# Side-chain changes in a minibinder against a DUF4488 domain-containing protein

The target was a DUF4488 domain-containing protein.

Target sequence: MFKKRSKAIALLLLVASFQACTTQKLSLKANKPFVGIWQNVKEKGSFITYTEDGHFYNSYKEGDSQVITHSGHYKVIGDGAYLLDITYELPNRKYALKDRQYINHYVFGKDMKSVKLSGVVYSKSGPDTLKWEESMVKVKSF

Starting binder sequence: VKIIAYPGLDERALEVAERIAEIIAGTDVDDEPFDDDAEIDPDDPEAIGARLRRDFRRSDRQLRQ

Predicted complex (target, then binder):
């Protein structure tokens, strides 16, 4: 009885390890359309960079400087959405994004070189959510 | 190009910022001045997106004082 349970527990752990590995491979494949540097259509100094391993970085150019405004992780969860986990942001924000998980929605253009992003944000000064939308174009592939 | 890094940003983010800066070097992309105190139309998602970007710029300016 105990030897059979120990072998069953070991098998369950092994199966769980294979499932985790498969999930990582599927996530990396799902990330590929995003990987690169994207420029905001209406604010040419504003950029989002996605990496293959699920990191993102928002930045802007000001004069001769590049400033990272917020960063963290993204995970594609299905057609048209990814989770966003912001682990770093500039301080003293009216709209605090850090330490919350958000869902971003996306619609790629036909050539996969443009995207419309949307989501919601919470105001620090009230209970309301605000809907936001941005259009981006890919300026660099990795 | 100069990378502006504040406490809490990891080394990987600095490397990415340097790559972005190299790719966009020489581009004149400064935004038009914007009134941070202007009222937001809560029913215009693109205006909200712009306000979020301006809020980050305001924070950066405060840190540089």

All structures and outcomes described here were predicted by a model, and none was measured.

Trial 1. With the starting design as the reference, Lys2Phe and Phe56Arg gave a far poorer predicted binder. In the reference, binder Lys2 made backbone hydrogen bonds with target Asp64 and Gln66, while Phe56, in the binder's second helix, lay against target Thr69, His70, Leu90, Arg93 and Leu97. The variant could not be placed reliably. A positive charge in that partly nonpolar pocket, beside Arg93, was a plausible cause, although the changes were not separated.

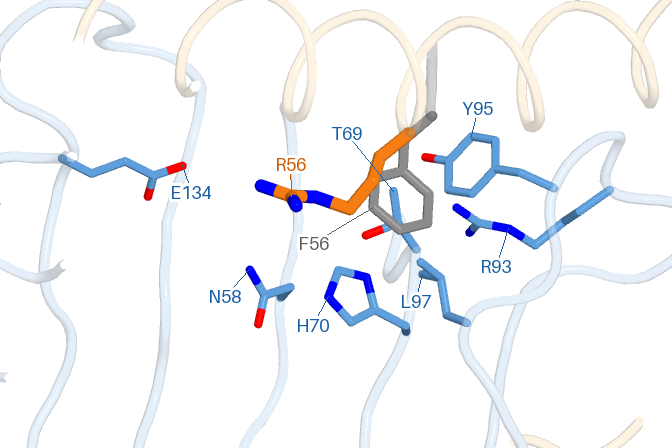
Phe56Arg near target Thr69, His70, Arg93 and Leu97, with the old side chain gray, the new one orange and target residues blue. Here and below, any dashes link polar atoms that lie close in one sampled model; the description keeps to bonds found in a majority of the models.

Trial 2. Leu9Glu, Ala21Ser and Ile48Met together were predicted to destabilize the complex. Binder Leu9, in the loop before the first helix, had rested on target Ile68 and Tyr88, whereas glutamate found no lasting partner. Binder position 21 still only grazed target Gln66, and methionine at position 48 kept the contacts with target Leu130, Lys131 and Trp132. Lost hydrophobic packing at position 9 was thus the likeliest explanation.

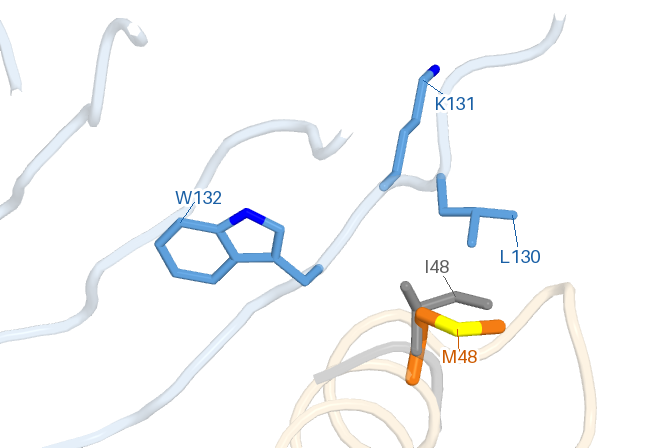
Ile48Met beside target Leu130, Lys131 and Trp132.

Trial 3. With Tyr6Met, Leu9Glu and Ile24Tyr, the modelled interface deteriorated. Binder loop residue 6 left target Leu90 for Tyr57, Ile68, Ser71 and Tyr88, covering surface that binder Glu9 no longer held. In the binder's first helix, Tyr24 stayed against target Phe47 and Lys61 and added hydrogen bonds to the backbone of Lys44 and Gly45. These gains apparently could not offset the disturbance of the loop.

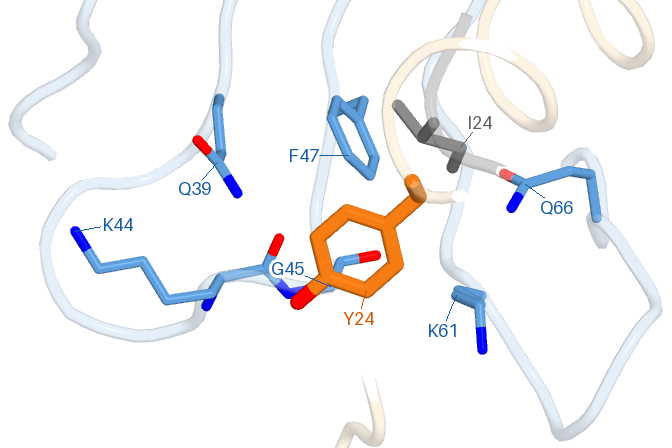
Ile24Tyr among target Lys44, Gly45, Phe47 and Lys61.

Trial 4. The variant carrying Ile3Ser, Tyr6Ile and Val16Thr was inferior by the score. Binder strand position 3 remained peripheral, and Ile6 retained target Leu90 while adding Val67. In the first helix, threonine at position 16 kept target Tyr57 but lost Thr49, and binder Ile4 slipped off target Val67. Making nonpolar side chains polar may have loosened the packing, but no single change could be blamed.

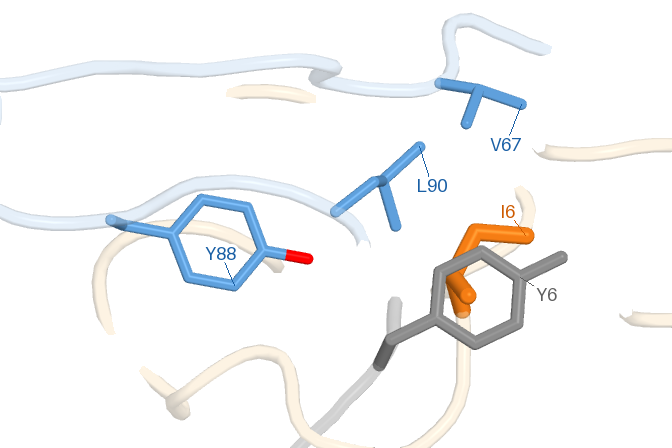
Tyr6Ile with target Val67, Tyr88 and Leu90.

Trial 5. Leu9Ala combined with Ala50Thr made a poorer predicted binder. Alanine at position 9 still touched target Tyr88 but no longer reached Ile68. Position 50, in the binder's second helix, went from having no regular partner to hydrogen bonding with target Glu43. An exposed hydrogen bond competes with water, so it probably repaid little of the packing lost with the leucine.

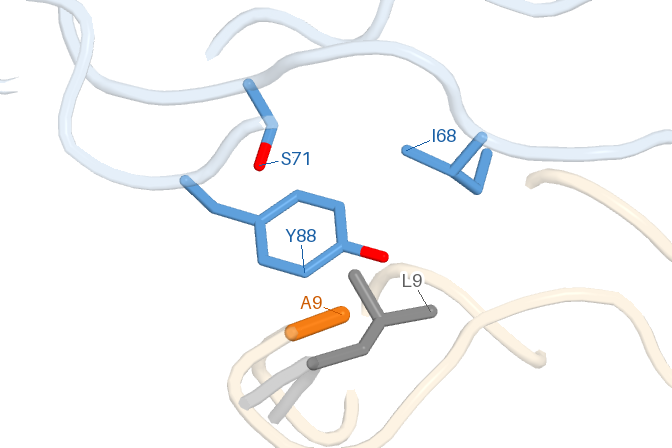
Leu9Ala next to target Ile68, Ser71 and Tyr88.

Trial 6. Phe56Met alone was predicted to destabilize the complex. Methionine preserved the contacts with target His70 and Leu97 but gave up Thr69, Leu90 and Arg93. Hydrophobicity by itself therefore seemed insufficient here, since a narrow, flexible chain covered less of the pocket than the broad aromatic ring had.

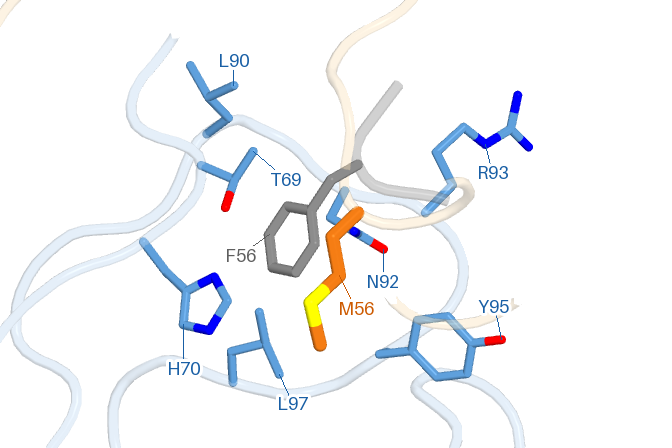
Phe56Met amid target Thr69, His70, Leu90, Arg93 and Leu97.

Trial 7. After Glu46Lys, the modelled interface deteriorated. This glutamate, in the loop before the binder's second helix, had formed a salt bridge with target Lys42 while lying near the like charge of target Glu133. Lysine rested against Glu133 but forfeited the bridge, and binder Leu52 lost target Trp132. Relieving the repulsion apparently counted for less than these losses.

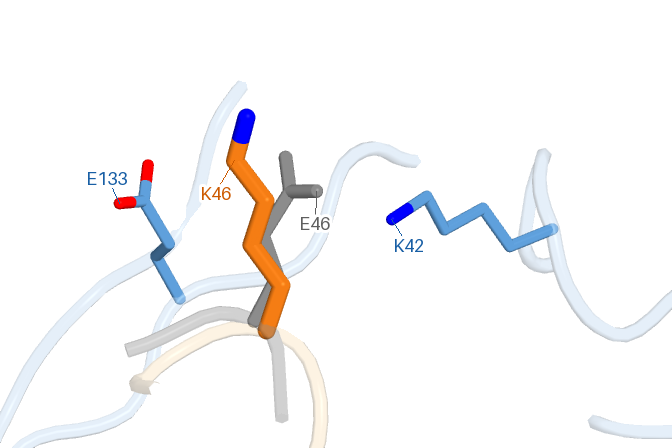
Glu46Lys with target Lys42 and Glu133.

Trial 8. Phe56Thr was far inferior by the score. Threonine touched target Thr69, Leu90 and Arg93 but missed His70 and Leu97, which both phenylalanine and methionine had reached. The order of these side chains suggested that the pocket rewarded nonpolar bulk. Threonine is also beta-branched and less suited to a helix, which may have added to the cost.

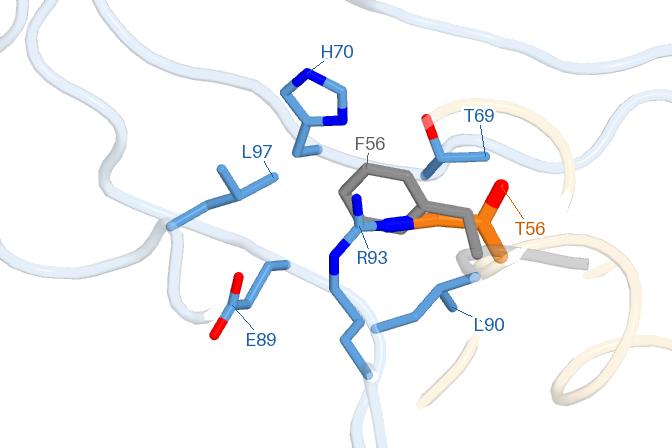
Phe56Thr near target Thr69, His70, Leu90, Arg93 and Leu97.

Trial 9. Ile20Glu and Leu63Lys yielded a poorer predicted binder. Ile20, in the binder's first helix, had lain against target Ile37 and Gln66. Glutamate kept Ile37, reached Phe142 and hydrogen bonded to Thr49, while binder Val16 and Ala17 lost some packing. Binder position 63 met target Pro91 with either side chain. The cost of stripping water from a carboxylate among nonpolar neighbours offered a reasonable explanation.

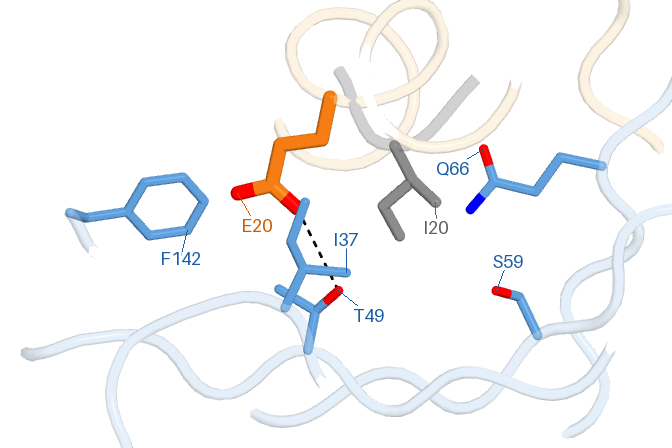
Ile20Glu beside target Ile37, Thr49, Gln66 and Phe142.

Trial 10. Asp55Pro was predicted to destabilize the complex severely. From the binder's second helix, the aspartate had formed a salt bridge with target Arg93 and hydrogen bonds to the backbone of Lys94 and Tyr95. The binder moved on the target, leaving proline against Tyr60 and Glu62 instead. Proline has neither a carboxylate nor a backbone amide hydrogen, so it probably both removed a polar anchor and distorted the helix.

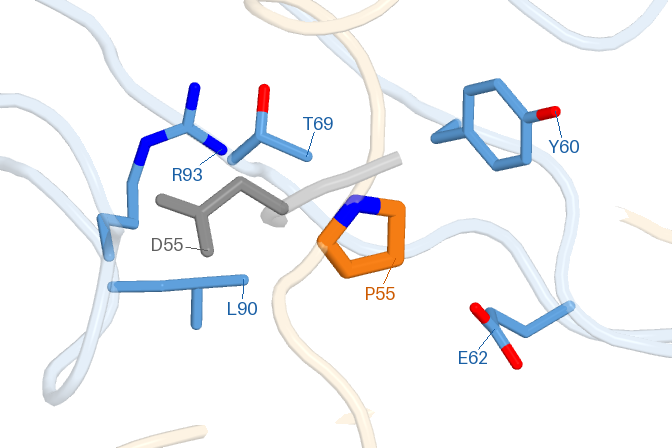
Asp55Pro near target Tyr60, Glu62 and Arg93, with the old binder superposed on the new pose.

Trial 11. Pro45Leu, Arg53Lys and Phe56Ser produced a much poorer predicted binder. No dependable arrangement of the complex emerged, so only the old contacts could be read. Binder Pro45 had rested on target Trp132 and Glu133, and binder Arg53 had made salt bridges with target Glu43 and Glu134. Given the result with threonine, a small polar serine at position 56 might have sufficed, though the other changes could have contributed.

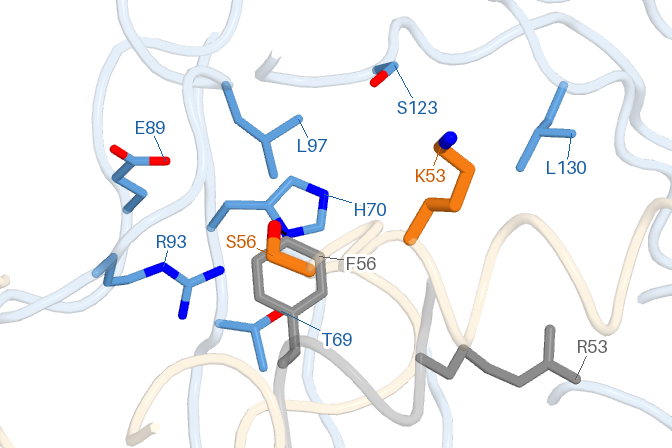
Phe56Ser and Arg53Lys with target Thr69, His70, Arg93 and Leu97.

Trial 12. Arg57Glu proved inferior by the score. Both side chains lay against target Tyr60 from the binder's second helix, so the local contact did not explain the result. Elsewhere, the salt bridge between binder Arg53 and target Glu43 disappeared. Reversing the charge may have suited this acidic part of the target poorly.

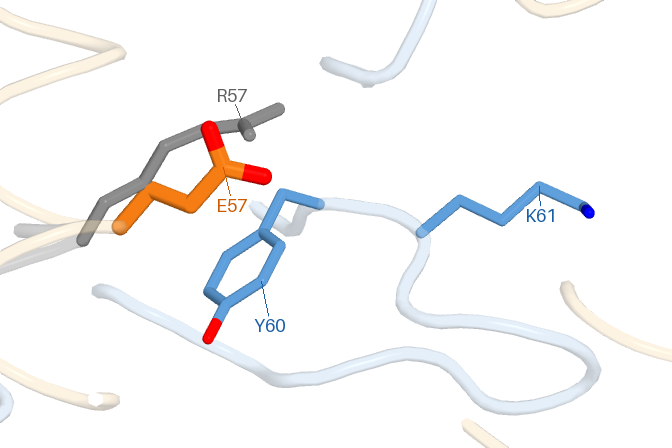
Arg57Glu alongside target Tyr60 and Lys61.

Trial 13. With Ile4His and Leu52Asp, the modelled interface deteriorated sharply. In the reference, Ile4 of the binder's strand touched target Ser65 and Val67, and Leu52 of its second helix nestled against target Tyr95, Val121 and Trp132. The variant's placement was too uncertain to assign contacts. A carboxylate facing that hydrophobic patch seemed the greater liability, but the histidine was not tested separately.

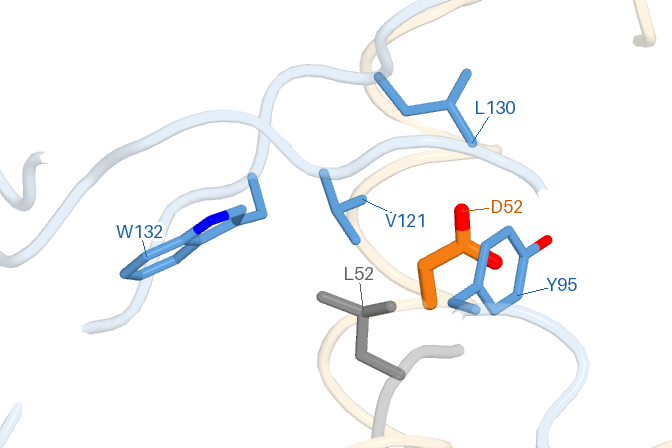
Leu52Asp near target Tyr95, Val121 and Trp132, with the variant superposed on the earlier design's pose.

Trial 14. Asp28Pro was predicted to stabilize the complex, and the variant became the reference. The aspartate, in the loop after the binder's first helix, had made no persistent contact. With proline, the backbone there hydrogen bonded to target Gln39, and binder Ile20, Ile23 and Ile24 gained packing against target Thr49, Phe142 and Ile37, respectively, although binder Val16 lost Thr49. Proline may have restricted the loop to a shape that seated the helix more closely.

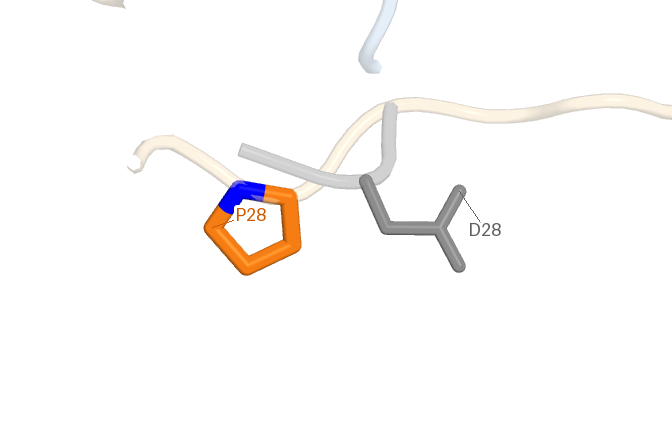
Asp28Pro, with the old binder superposed on the new pose and no target residue near enough to draw.

Trial 15. Tyr6Pro, Arg12Glu and Arg53His were together far inferior to the new reference by the score. Arg12, in the binder's first helix, had formed a salt bridge with target Asp53 and hydrogen bonds with His55 and Tyr57; glutamate lost these and faced Asp53 with a like charge. Binder His53 traded salt bridges with target Glu43 and Glu134 for hydrogen bonds to Asn40, Ser46 and Glu134. Binder Pro6 kept target Leu90 and added Tyr88. Poorer charge pairing in both helices was the probable cause.

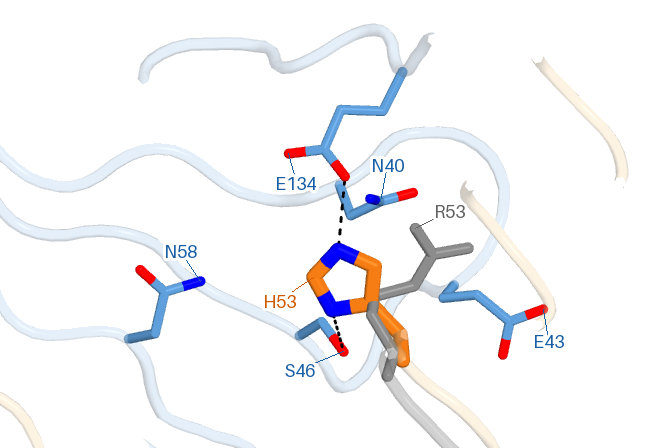
Arg53His among target Asn40, Glu43, Ser46 and Glu134.

Trial 16. Leu9Phe and Ala17Phe gave a better predicted binder, and both entered the reference. Binder Phe9 retained target Ile68 and Tyr88 and added Tyr57. From the first helix, binder Phe17 covered target Tyr57, Ser59 and Ile68, where alanine had packed only against Ile68. Binder Ile4 also gained a backbone hydrogen bond with target Ile68. The rings seemed jointly to fill spare room on this surface, outweighing the loss of the bridge from binder Arg12 to target Asp53.

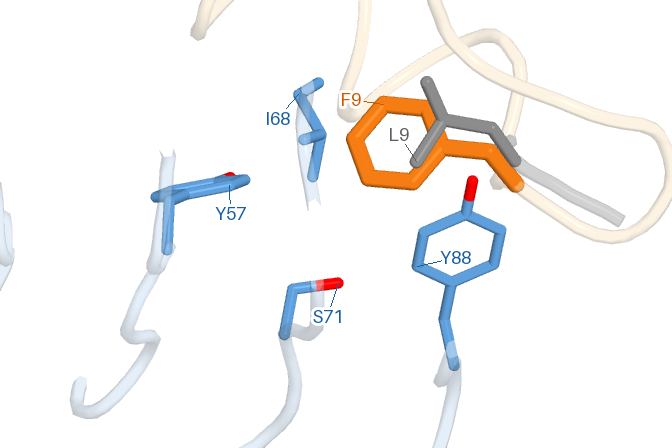
Leu9Phe with target Tyr57, Ile68, Ser71 and Tyr88.

Trial 17. With Thr27Ile, Asp44Glu and Ile48Gly, the modelled interface improved, and all were carried forward. In the binder's long loop, Ile27 kept target Phe47 and Val139 but lost a backbone hydrogen bond to Lys61, and Glu44 made a salt bridge with target Lys42 that the shorter aspartate had lacked. Binder Gly48 largely withdrew from target Leu130, Lys131 and Trp132, while binder Phe34 settled against target Glu43 and Gly45. A more hydrophobic contact and the new ion pair may have helped, but the individual effects remained unresolved.

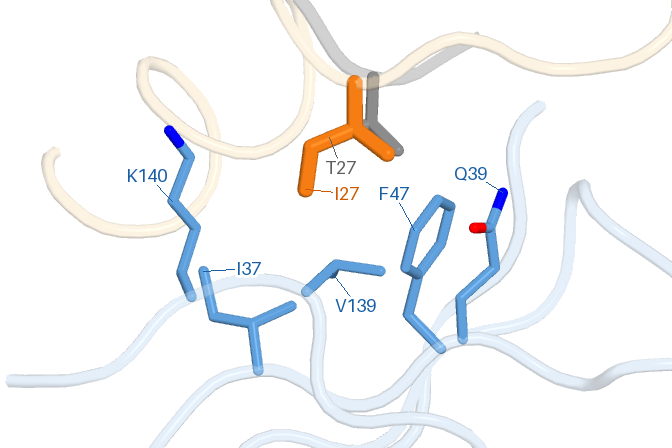
Thr27Ile near target Ile37, Phe47 and Val139.

Trial 18. Ile4Thr was about level with the reference by the score and was not adopted. Threonine preserved the binder strand's backbone hydrogen bonds to target Gln66 and Ile68 and its packing against Val67, and it hydrogen bonded to Ser65 where isoleucine had simply touched it. Both residues are beta-branched and suit strands, which may explain the tolerance.

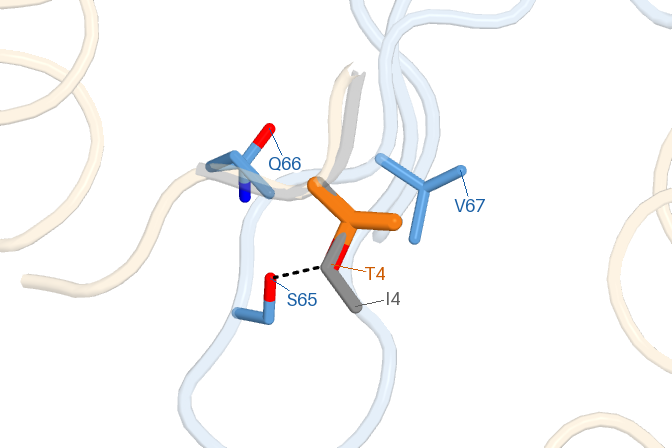
Ile4Thr beside target Ser65, Gln66 and Val67.

The best design overall was that of trial 17, a far better predicted binder than the start, with a confidently modelled interface. It carried Leu9Phe, Ala17Phe, Thr27Ile, Asp28Pro, Asp44Glu and Ile48Gly.

Final binder sequence: VKIIAYPGFDERALEVFERIAEIIAGIPVDDEPFDDDAEIDPDEPEAGGARLRRDFRRSDRQLRQ

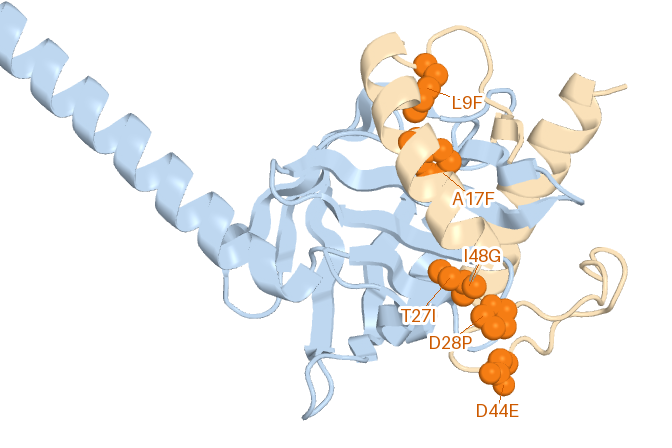
The whole final complex, with the target pale blue, the binder pale orange and side chains that differ from the start as orange spheres.

For this target, the predictions favored large nonpolar side chains on its hydrophobic patches. The clearest case was binder Phe56, against target His70, Leu90 and Leu97, where methionine was poorer and threonine much poorer. Phenylalanines at binder positions 9 and 17 were favored as a pair over target Tyr57, Ile68 and Tyr88. Combined changes suggested, less directly, isoleucines at binder positions 20, 24 and 27 around target Ile37 and Phe47, and leucine at 52 against target Tyr95 and Trp132. Bulk at binder position 48 was dispensable in the final setting.

Around this packing, the predictions favored a binder strand paired with target Gln66 and Ile68, with isoleucine or threonine at position 4, and a loop proline at 28. They also favored matched charges: binder Asp55 facing target Arg93, binder glutamates at 44 and 46 near target Lys42, and binder arginines at 53 and 57 near target Glu43. They disfavored proline at helical position 55, charge reversal at 46 or 57, and small or polar side chains at 56. Acidic residues at binder positions 9, 12, 20 and 52 appeared only in poorer predicted binders, although always alongside other changes.